The target was a DUF2624 domain-containing protein from Peribacillus.

Target sequence: MKFYEMMVNQKINNIKRDELLKIGRQYGVILSPEHAEKIASILNGKNINIFDPQQRQQVIQNIAAIAGKKTALQIESIFNKLT

Starting nanobody sequence: AVQLQASGGGFVQPGGSLRLSCAASGFISSRYALGWFRQAPGKEREFVSAIGLAFGDKYYADSVKGRFTISRDNSKNTVYLQMNSLRAEDTATYYCARLRLYDDGTNKVSLEPDVWGQGTQVTVSS

Co-folded model of the target and the binder:
């Protein structure tokens, strides 16, 4: 359980645009390349723990500000499936 | 309870190809991987390949790397193993498995099977 959480957080915190597009498709979420780039820059290098509800919600709010509420809800659905 | 059904085995000449399928019934959390092991007569069951369900990360034994490709249908609970350039040494019963991911003490991902499917025979012979 702790190893799984570390592995998920490590992927999220090192995510790049193209990998985010691929993971989105895996979860049925189609992101524009522009939105994927912006989201990856929010996530990369930030030491985010998506298993912490407050950190997860802050990330979703930041995504909404940059890429819109629809995109943020789609990313939130992915995070919910991971947690 | 999850049940795994492997299929696609057969008889093939060296250099040939086969595609194995593993269909899972029931829910499988993103915490797991699905993958393949094989067992030749008189040998221990050995890891072949796996795909993580969270992000689609792929894992291969050194002996099959470059020849076998694991994939998953995103819309189905099905994992495939495309086996190319088959050799006599690939002859074995192939088992689909659900695997837990864990740290083996070196901060590397390791895989531990906890559910097994029925085997499917692959025979590579002239």
């Amino acid at each position: 359980m702790k190893f799984y959480e570390m592995m998920v957080n490590q992927k999220i915190n090192n995510i790049k645009r193209d990998e985010l597009l691929k993971i989105g498709r895996q979860y049925g979420v189609i992101l524009s390349p522009e939105h994927a780039e912006k989201i990856a820059s929010i996530l990369n290098g930030k030491n985010i723990n998506i298993f912490d509800p407050q950190q997860r919600q802050q990330v979703i709010q930041n995504i909404a500000a940059i890429a819109g509420k629809k995109t943020a809800l789609q990313i939130e659905s992915i995070f919910n499936k991971l947690t | 309870a999850v049940q795994l059904q492997a299929s696609g085995g057969g008889f093939v000449q060296p250099g040939g190809s086969l595609r194995l399928s593993c269909a899972a019934s029931g829910f499988i959390s993103s915490r797991y991987a699905l993958g393949w092991f094989r067992q030749a007569p008189g040998k221990e069951r050995e890891f072949v390949s796996a795909i993580g369900l969270a992000f689609g990360d792929k894992y291969y034994a050194d002996s099959v790397k470059g020849r076998f490709t694991i994939s998953r249908d995103n819309s189905k609970n099905t994992v495939y193993l495309q086996m190319n350039s088959l050799r006599a040494e690939d002859t074995a019963t192939y088992y689909c498995a659900r695997l837990r991911l864990y740290d083996d003490g070196t901060n590397k991902v390791s895989l531990e099977p906890d559910v097994w499917g029925q085997g499917t025979q692959v025979t590579v012979s002239s």

All structures and binding effects described here were computed, not measured.

The first edit, Ala54→Leu (numbering sequentially along each chain), changed a CDR2 residue whose backbone hydrogen-bonded to target Gln26 and Tyr27. Introducing it sharply decreased the predicted affinity. The variant could not be placed reliably on the target. A backbone held so close to the target probably left little room for a larger side chain.

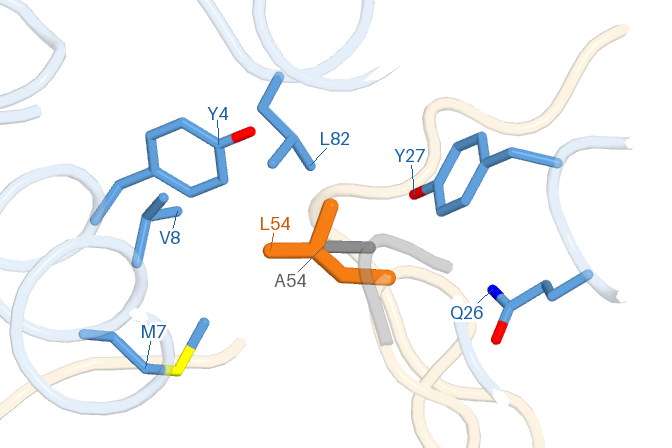
Ala54→Leu, with the old side chain gray, the new one orange, and target residues, including Gln26 and Tyr27, blue. Only one of the repeated predictions is pictured each time, with dashes for its possible hydrogen bonds; the text follows the consensus of the predictions, so the two can differ.

Ser30→Phe/Leu53→Tyr altered two loops. In CDR1, Ser30 hydrogen-bonded to target Tyr4 and the backbone of target Lys81; in CDR2, the Leu53 backbone bonded to target Gln26. Predicted binding was judged far worse than for the parent, the best design so far. No dependable pose emerged. Either aromatic ring might have crowded the interface.

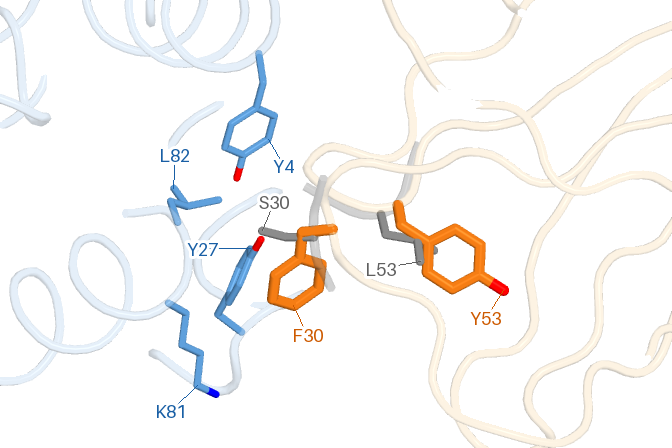
Ser30→Phe/Leu53→Tyr with target Tyr4, Tyr27, Lys81 and Leu82.

Tyr102→Glu replaced a CDR3 residue that only grazed target Phe3. According to the prediction, this variant bound better, and it became the parent. Glutamate also just brushed Phe3, so the contacts did not explain the gain, though a charged group may have suited a position at the interface's edge.

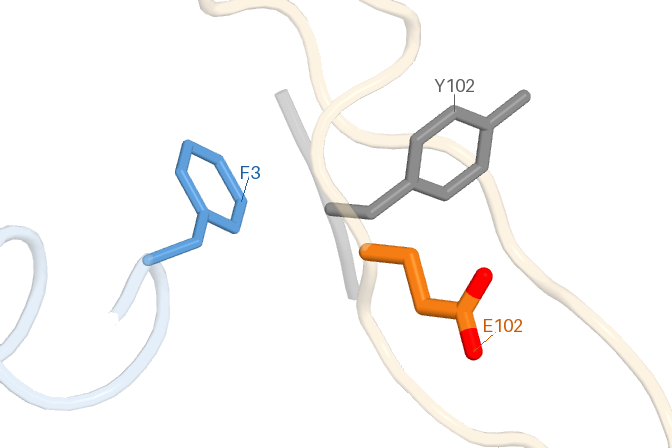
Tyr102→Glu beside target Phe3.

Leu101→Pro changed a CDR3 residue resting against target Met7. With this edit, affinity was expected to fall. Proline still met Met7, but its short ring may have covered the methionine less well or constrained the loop.

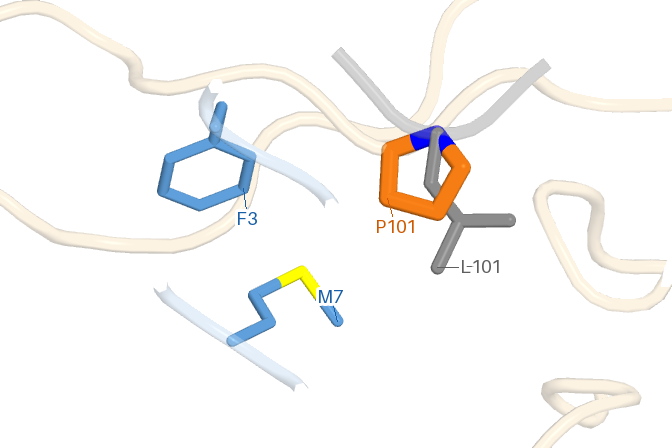
Leu101→Pro with target Phe3 and Met7.

Glu102→Trp/Asp103→Trp replaced two CDR3 acids, the first skimming target Phe3 and the second packed against it. Introducing the pair greatly decreased predicted affinity. No reliable complex was found, perhaps because two bulky rings could not fit there, although either edit alone might have been responsible.

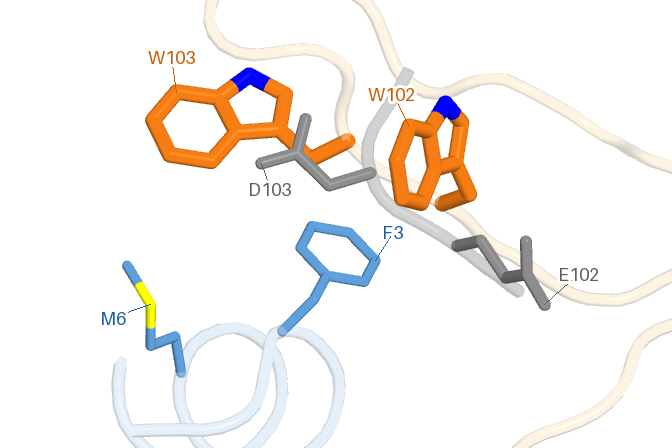
Glu102→Trp/Asp103→Trp with target Phe3 and Met6.

Gly56→Asn added a side chain where CDR2 scarcely reached target Gln26. Compared with the parent, its modelled binding was judged better, and the edit was carried forward. Asn56 lay against Gln26, suggesting that a modest polar side chain supplied contact that glycine could not.

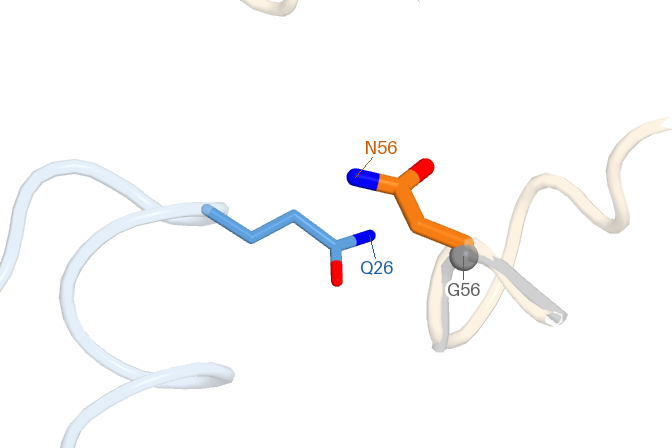
Gly56→Asn beside target Gln26.

Ser30→Asp put a charge on the residue hydrogen-bonded to target Tyr4 and Lys81. The prediction had this variant binding far worse than the parent. The binder adopted a different pose, in which Asp30 made no lasting target contact. Unlike serine, a carboxylate cannot donate a hydrogen bond to a backbone carbonyl, and it is costly to bury, which may explain the shift.

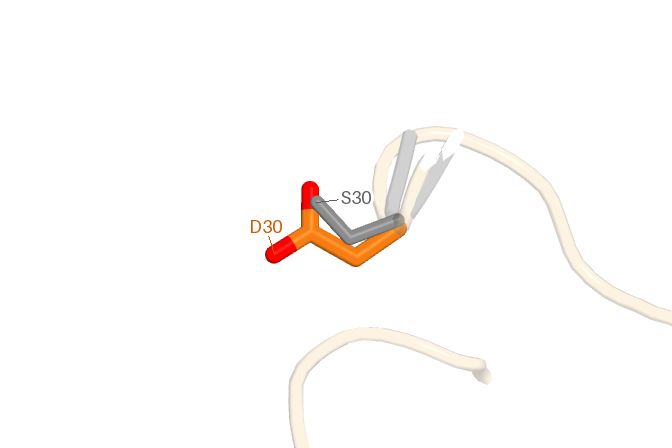
Ser30→Asp, with the old binder laid onto the new pose and no target residue near enough to draw.

Leu53→Asn changed a residue that bonded to target Gln26 through its backbone. With asparagine there, affinity was expected to fall steeply. The bond survived, leaving the loss unexplained by contacts. Leucine may have helped support the shape of CDR2.

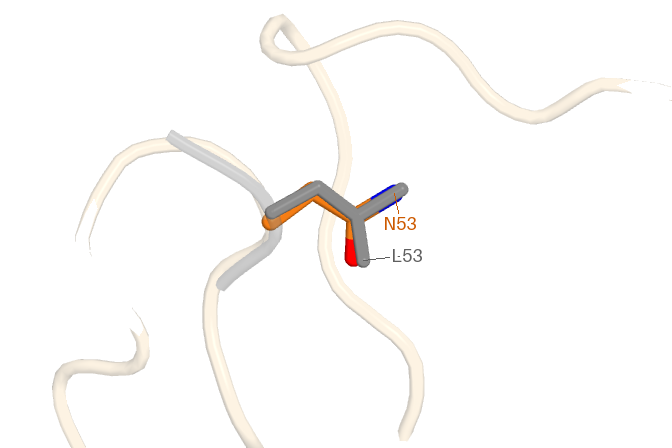
Leu53→Asn, with no target residue near enough to draw.

Leu101→Met exchanged the side chain lying on target Met7 for a more flexible one. Introducing it left predicted affinity about unchanged, and the parent was retained. Methionine kept the contact, plausibly because it resembles leucine in size and hydrophobicity.

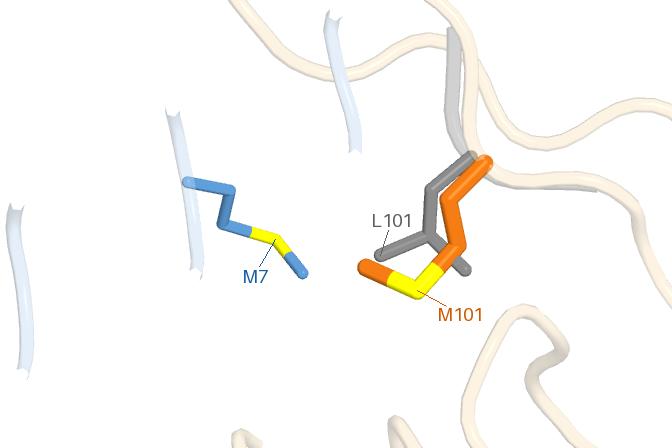
Leu101→Met beside target Met7.

Asp103→Lys reversed the charge of a residue set against target Phe3. Its computed binding was judged worse than the parent's. Lysine still leaned on Phe3, so no lost contact accounted for this. Together with the glutamate result at binder position 102, it hinted that this stretch of CDR3 favored negative charge.

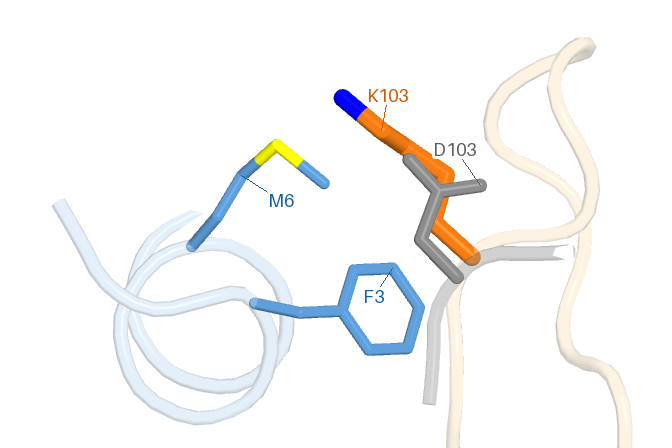
Asp103→Lys with target Phe3 and Met6.

Ala54→Thr/Glu102→Trp enlarged both the alanine bonded to target Gln26 and Tyr27 and the glutamate grazing target Phe3. According to the prediction, the variant bound far worse than the parent. Its placement was uncertain. Crowding at binder position 54 would fit the earlier leucine result, but Trp102 had also appeared in another unfavorable pair, so neither edit could be singled out.

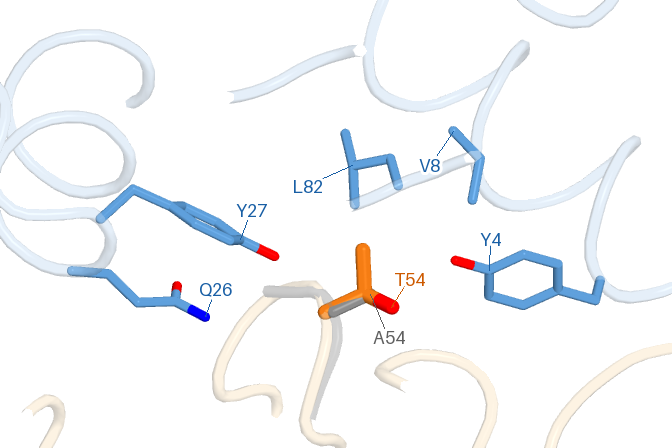
Ala54→Thr, laid onto the earlier design's pose, with target Tyr4, Val8, Gln26, Tyr27 and Leu82.

Ser30→Trp/Leu101→Met replaced the serine bonded to target Tyr4 and Lys81 and the leucine on target Met7. For a binder carrying both, affinity was expected to drop sharply. No trustworthy pose was obtained. Because Leu101→Met alone had been about neutral, the bulk of tryptophan was the likelier cause.

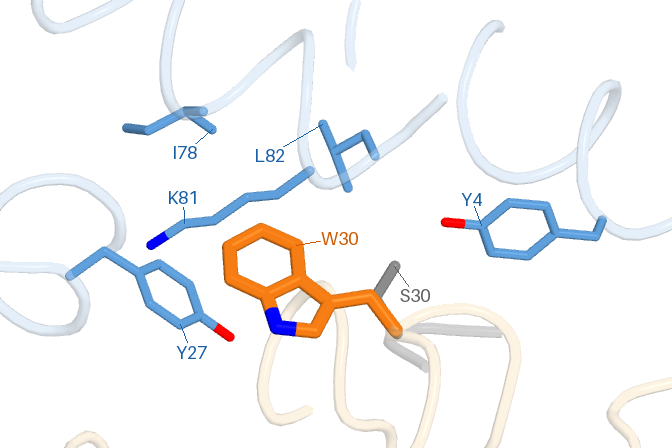
Ser30→Trp with target Tyr4, Tyr27, Ile78, Lys81 and Leu82.

Val109→Tyr enlarged a CDR3 residue in contact with target Phe3. Introducing it decreased predicted affinity. Yet Tyr109 reached both Phe3 and Met7 of the target, while binder Phe55 gained contact with target Met7 and binder Leu101 with target Tyr4. The extra contacts did not explain the decline; accommodating the ring may have cost more than they returned.

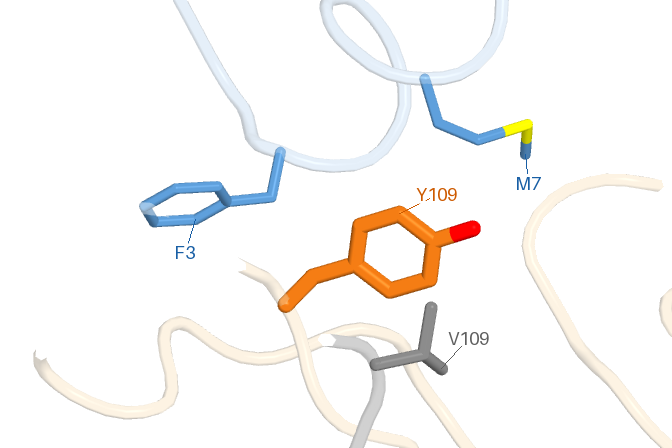
Val109→Tyr with target Phe3 and Met7.

Ser30→Pro/Leu99→Ala changed the serine bonded to target Tyr4 and Lys81, along with a CDR3 leucine that had no consistent target contact. Set against the parent, its predicted binding was judged better, and both edits were kept. Pro30 lost the hydrogen bonds and only brushed target Tyr4, Tyr27, Lys81 and Leu82, while Ala99 gained no stable contact. Proline may have stiffened CDR1, or alanine may have let CDR3 settle, but neither edit was tried alone.

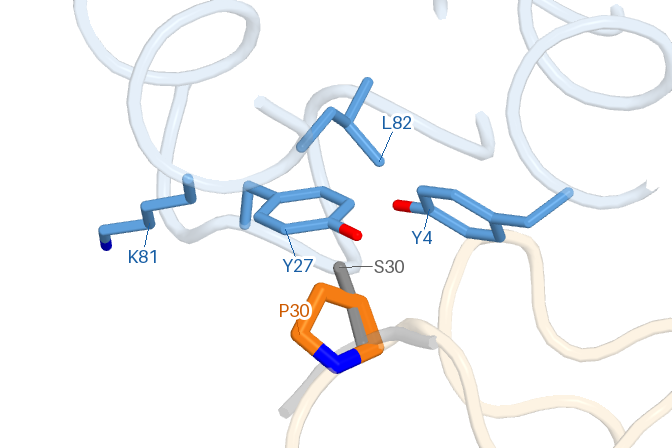
Ser30→Pro with target Tyr4, Tyr27, Lys81 and Leu82.

Phe55→Leu/Asn56→Ser shortened two CDR2 residues. Phe55 nestled among target Val8, Lys11, Ile23 and Leu82, and Asn56 lay on target Gln26. The variant was predicted to bind far worse than the parent. Leu55 no longer reached Ile23, and binder Asp57 lost its salt bridge to target Lys11. A new hydrogen bond from Ser56 to Gln26 and contact between binder Ala54 and target Tyr4 apparently did not compensate. Poorer filling of the hydrophobic site was plausible, though the serine could have contributed.

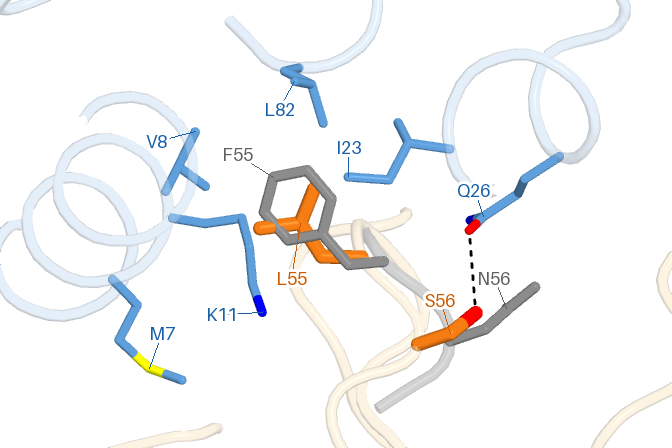
Phe55→Leu/Asn56→Ser with target Met7, Val8, Lys11, Ile23, Gln26 and Leu82.

Pro30→Gly/Val109→Ile replaced the proline skimming target Tyr4, Tyr27, Lys81 and Leu82 and the valine on target Phe3. With these edits, affinity was expected to fall. Gly30 grazed only Tyr4, while Ile109 stayed against Phe3. A looser CDR1, added bulk in CDR3, or both could have been responsible.

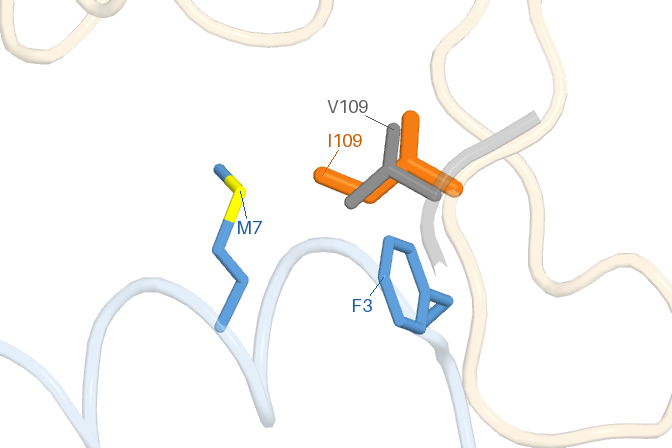
Val109→Ile with target Phe3 and Met7.

Asn56→Tyr put a ring on the residue lying against target Gln26. Introducing it lowered the computed affinity. Tyrosine still touched Gln26, but that glutamine lost its hydrogen bonds to the backbones of binder Leu53 and Ala54, and its contact with framework Asn74. The ring probably nudged Gln26 out of this network.

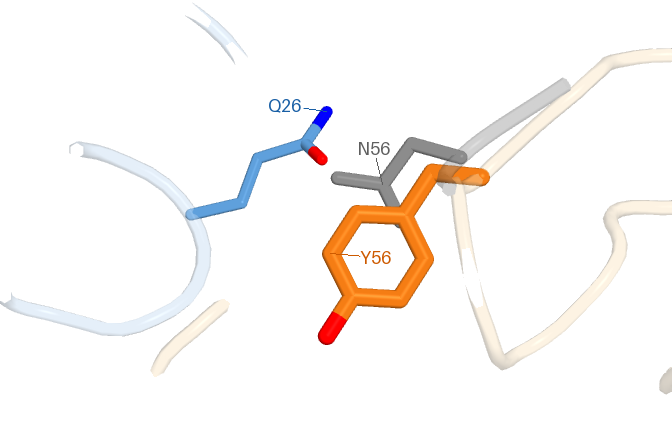
Asn56→Tyr beside target Gln26.

Phe55→Ser removed the ring seated among target Val8, Lys11, Ile23 and Leu82. Its modelled binding was judged far worse than the parent's. The binder had no well-defined position on the target, consistent with a small polar side chain being unable to replace a hydrophobic anchor.

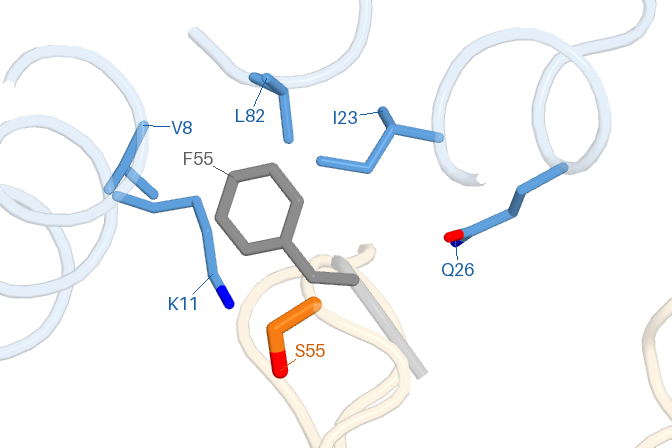
Phe55→Ser, laid onto the earlier design's pose, with target Val8, Lys11, Ile23, Gln26 and Leu82.

The best design overall carried Ser30→Pro/Gly56→Asn/Leu99→Ala/Tyr102→Glu. It was predicted to bind far better than the starting nanobody, with a confidently modelled interface.

Final sequence: AVQLQASGGGFVQPGGSLRLSCAASGFISPRYALGWFRQAPGKEREFVSAIGLAFNDKYYADSVKGRFTISRDNSKNTVYLQMNSLRAEDTATYYCARARLEDDGTNKVSLEPDVWGQGTQVTVSS

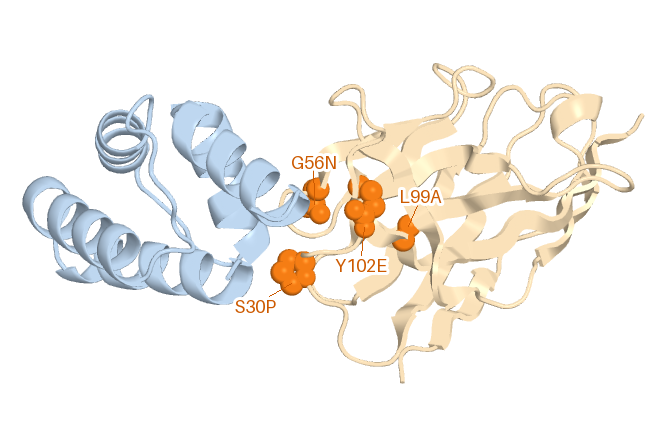
The whole final complex, with the target pale blue, the binder pale orange, and side chains that differ from the start as orange spheres.

Against this target, the predictions favored a binder anchored by CDR2. That meant a large hydrophobic ring, Phe55, among target Val8, Lys11, Ile23 and Leu82, with Leu53 retained, a small Ala54 offering its backbone to target Gln26 and Tyr27, and a modest polar Asn56 against Gln26. Binder Asp57 paired with target Lys11, Arg31 lay on target Tyr4, and Asn74 met target Gln26, though none of these was varied.

In CDR3, the predictions favored leucine or methionine at 101 against target Met7, and acidic residues at 102 and 103 with a compact valine at 109 around target Phe3. Binder position 30 accommodated serine, or proline together with Ala99. The changes to avoid were aspartate and probably large aromatics at 30, asparagine at 53, bulk at 54, smaller side chains at 55, tyrosine at 56 or 109, proline at 101, lysine at 103, and paired tryptophans at 102 and 103.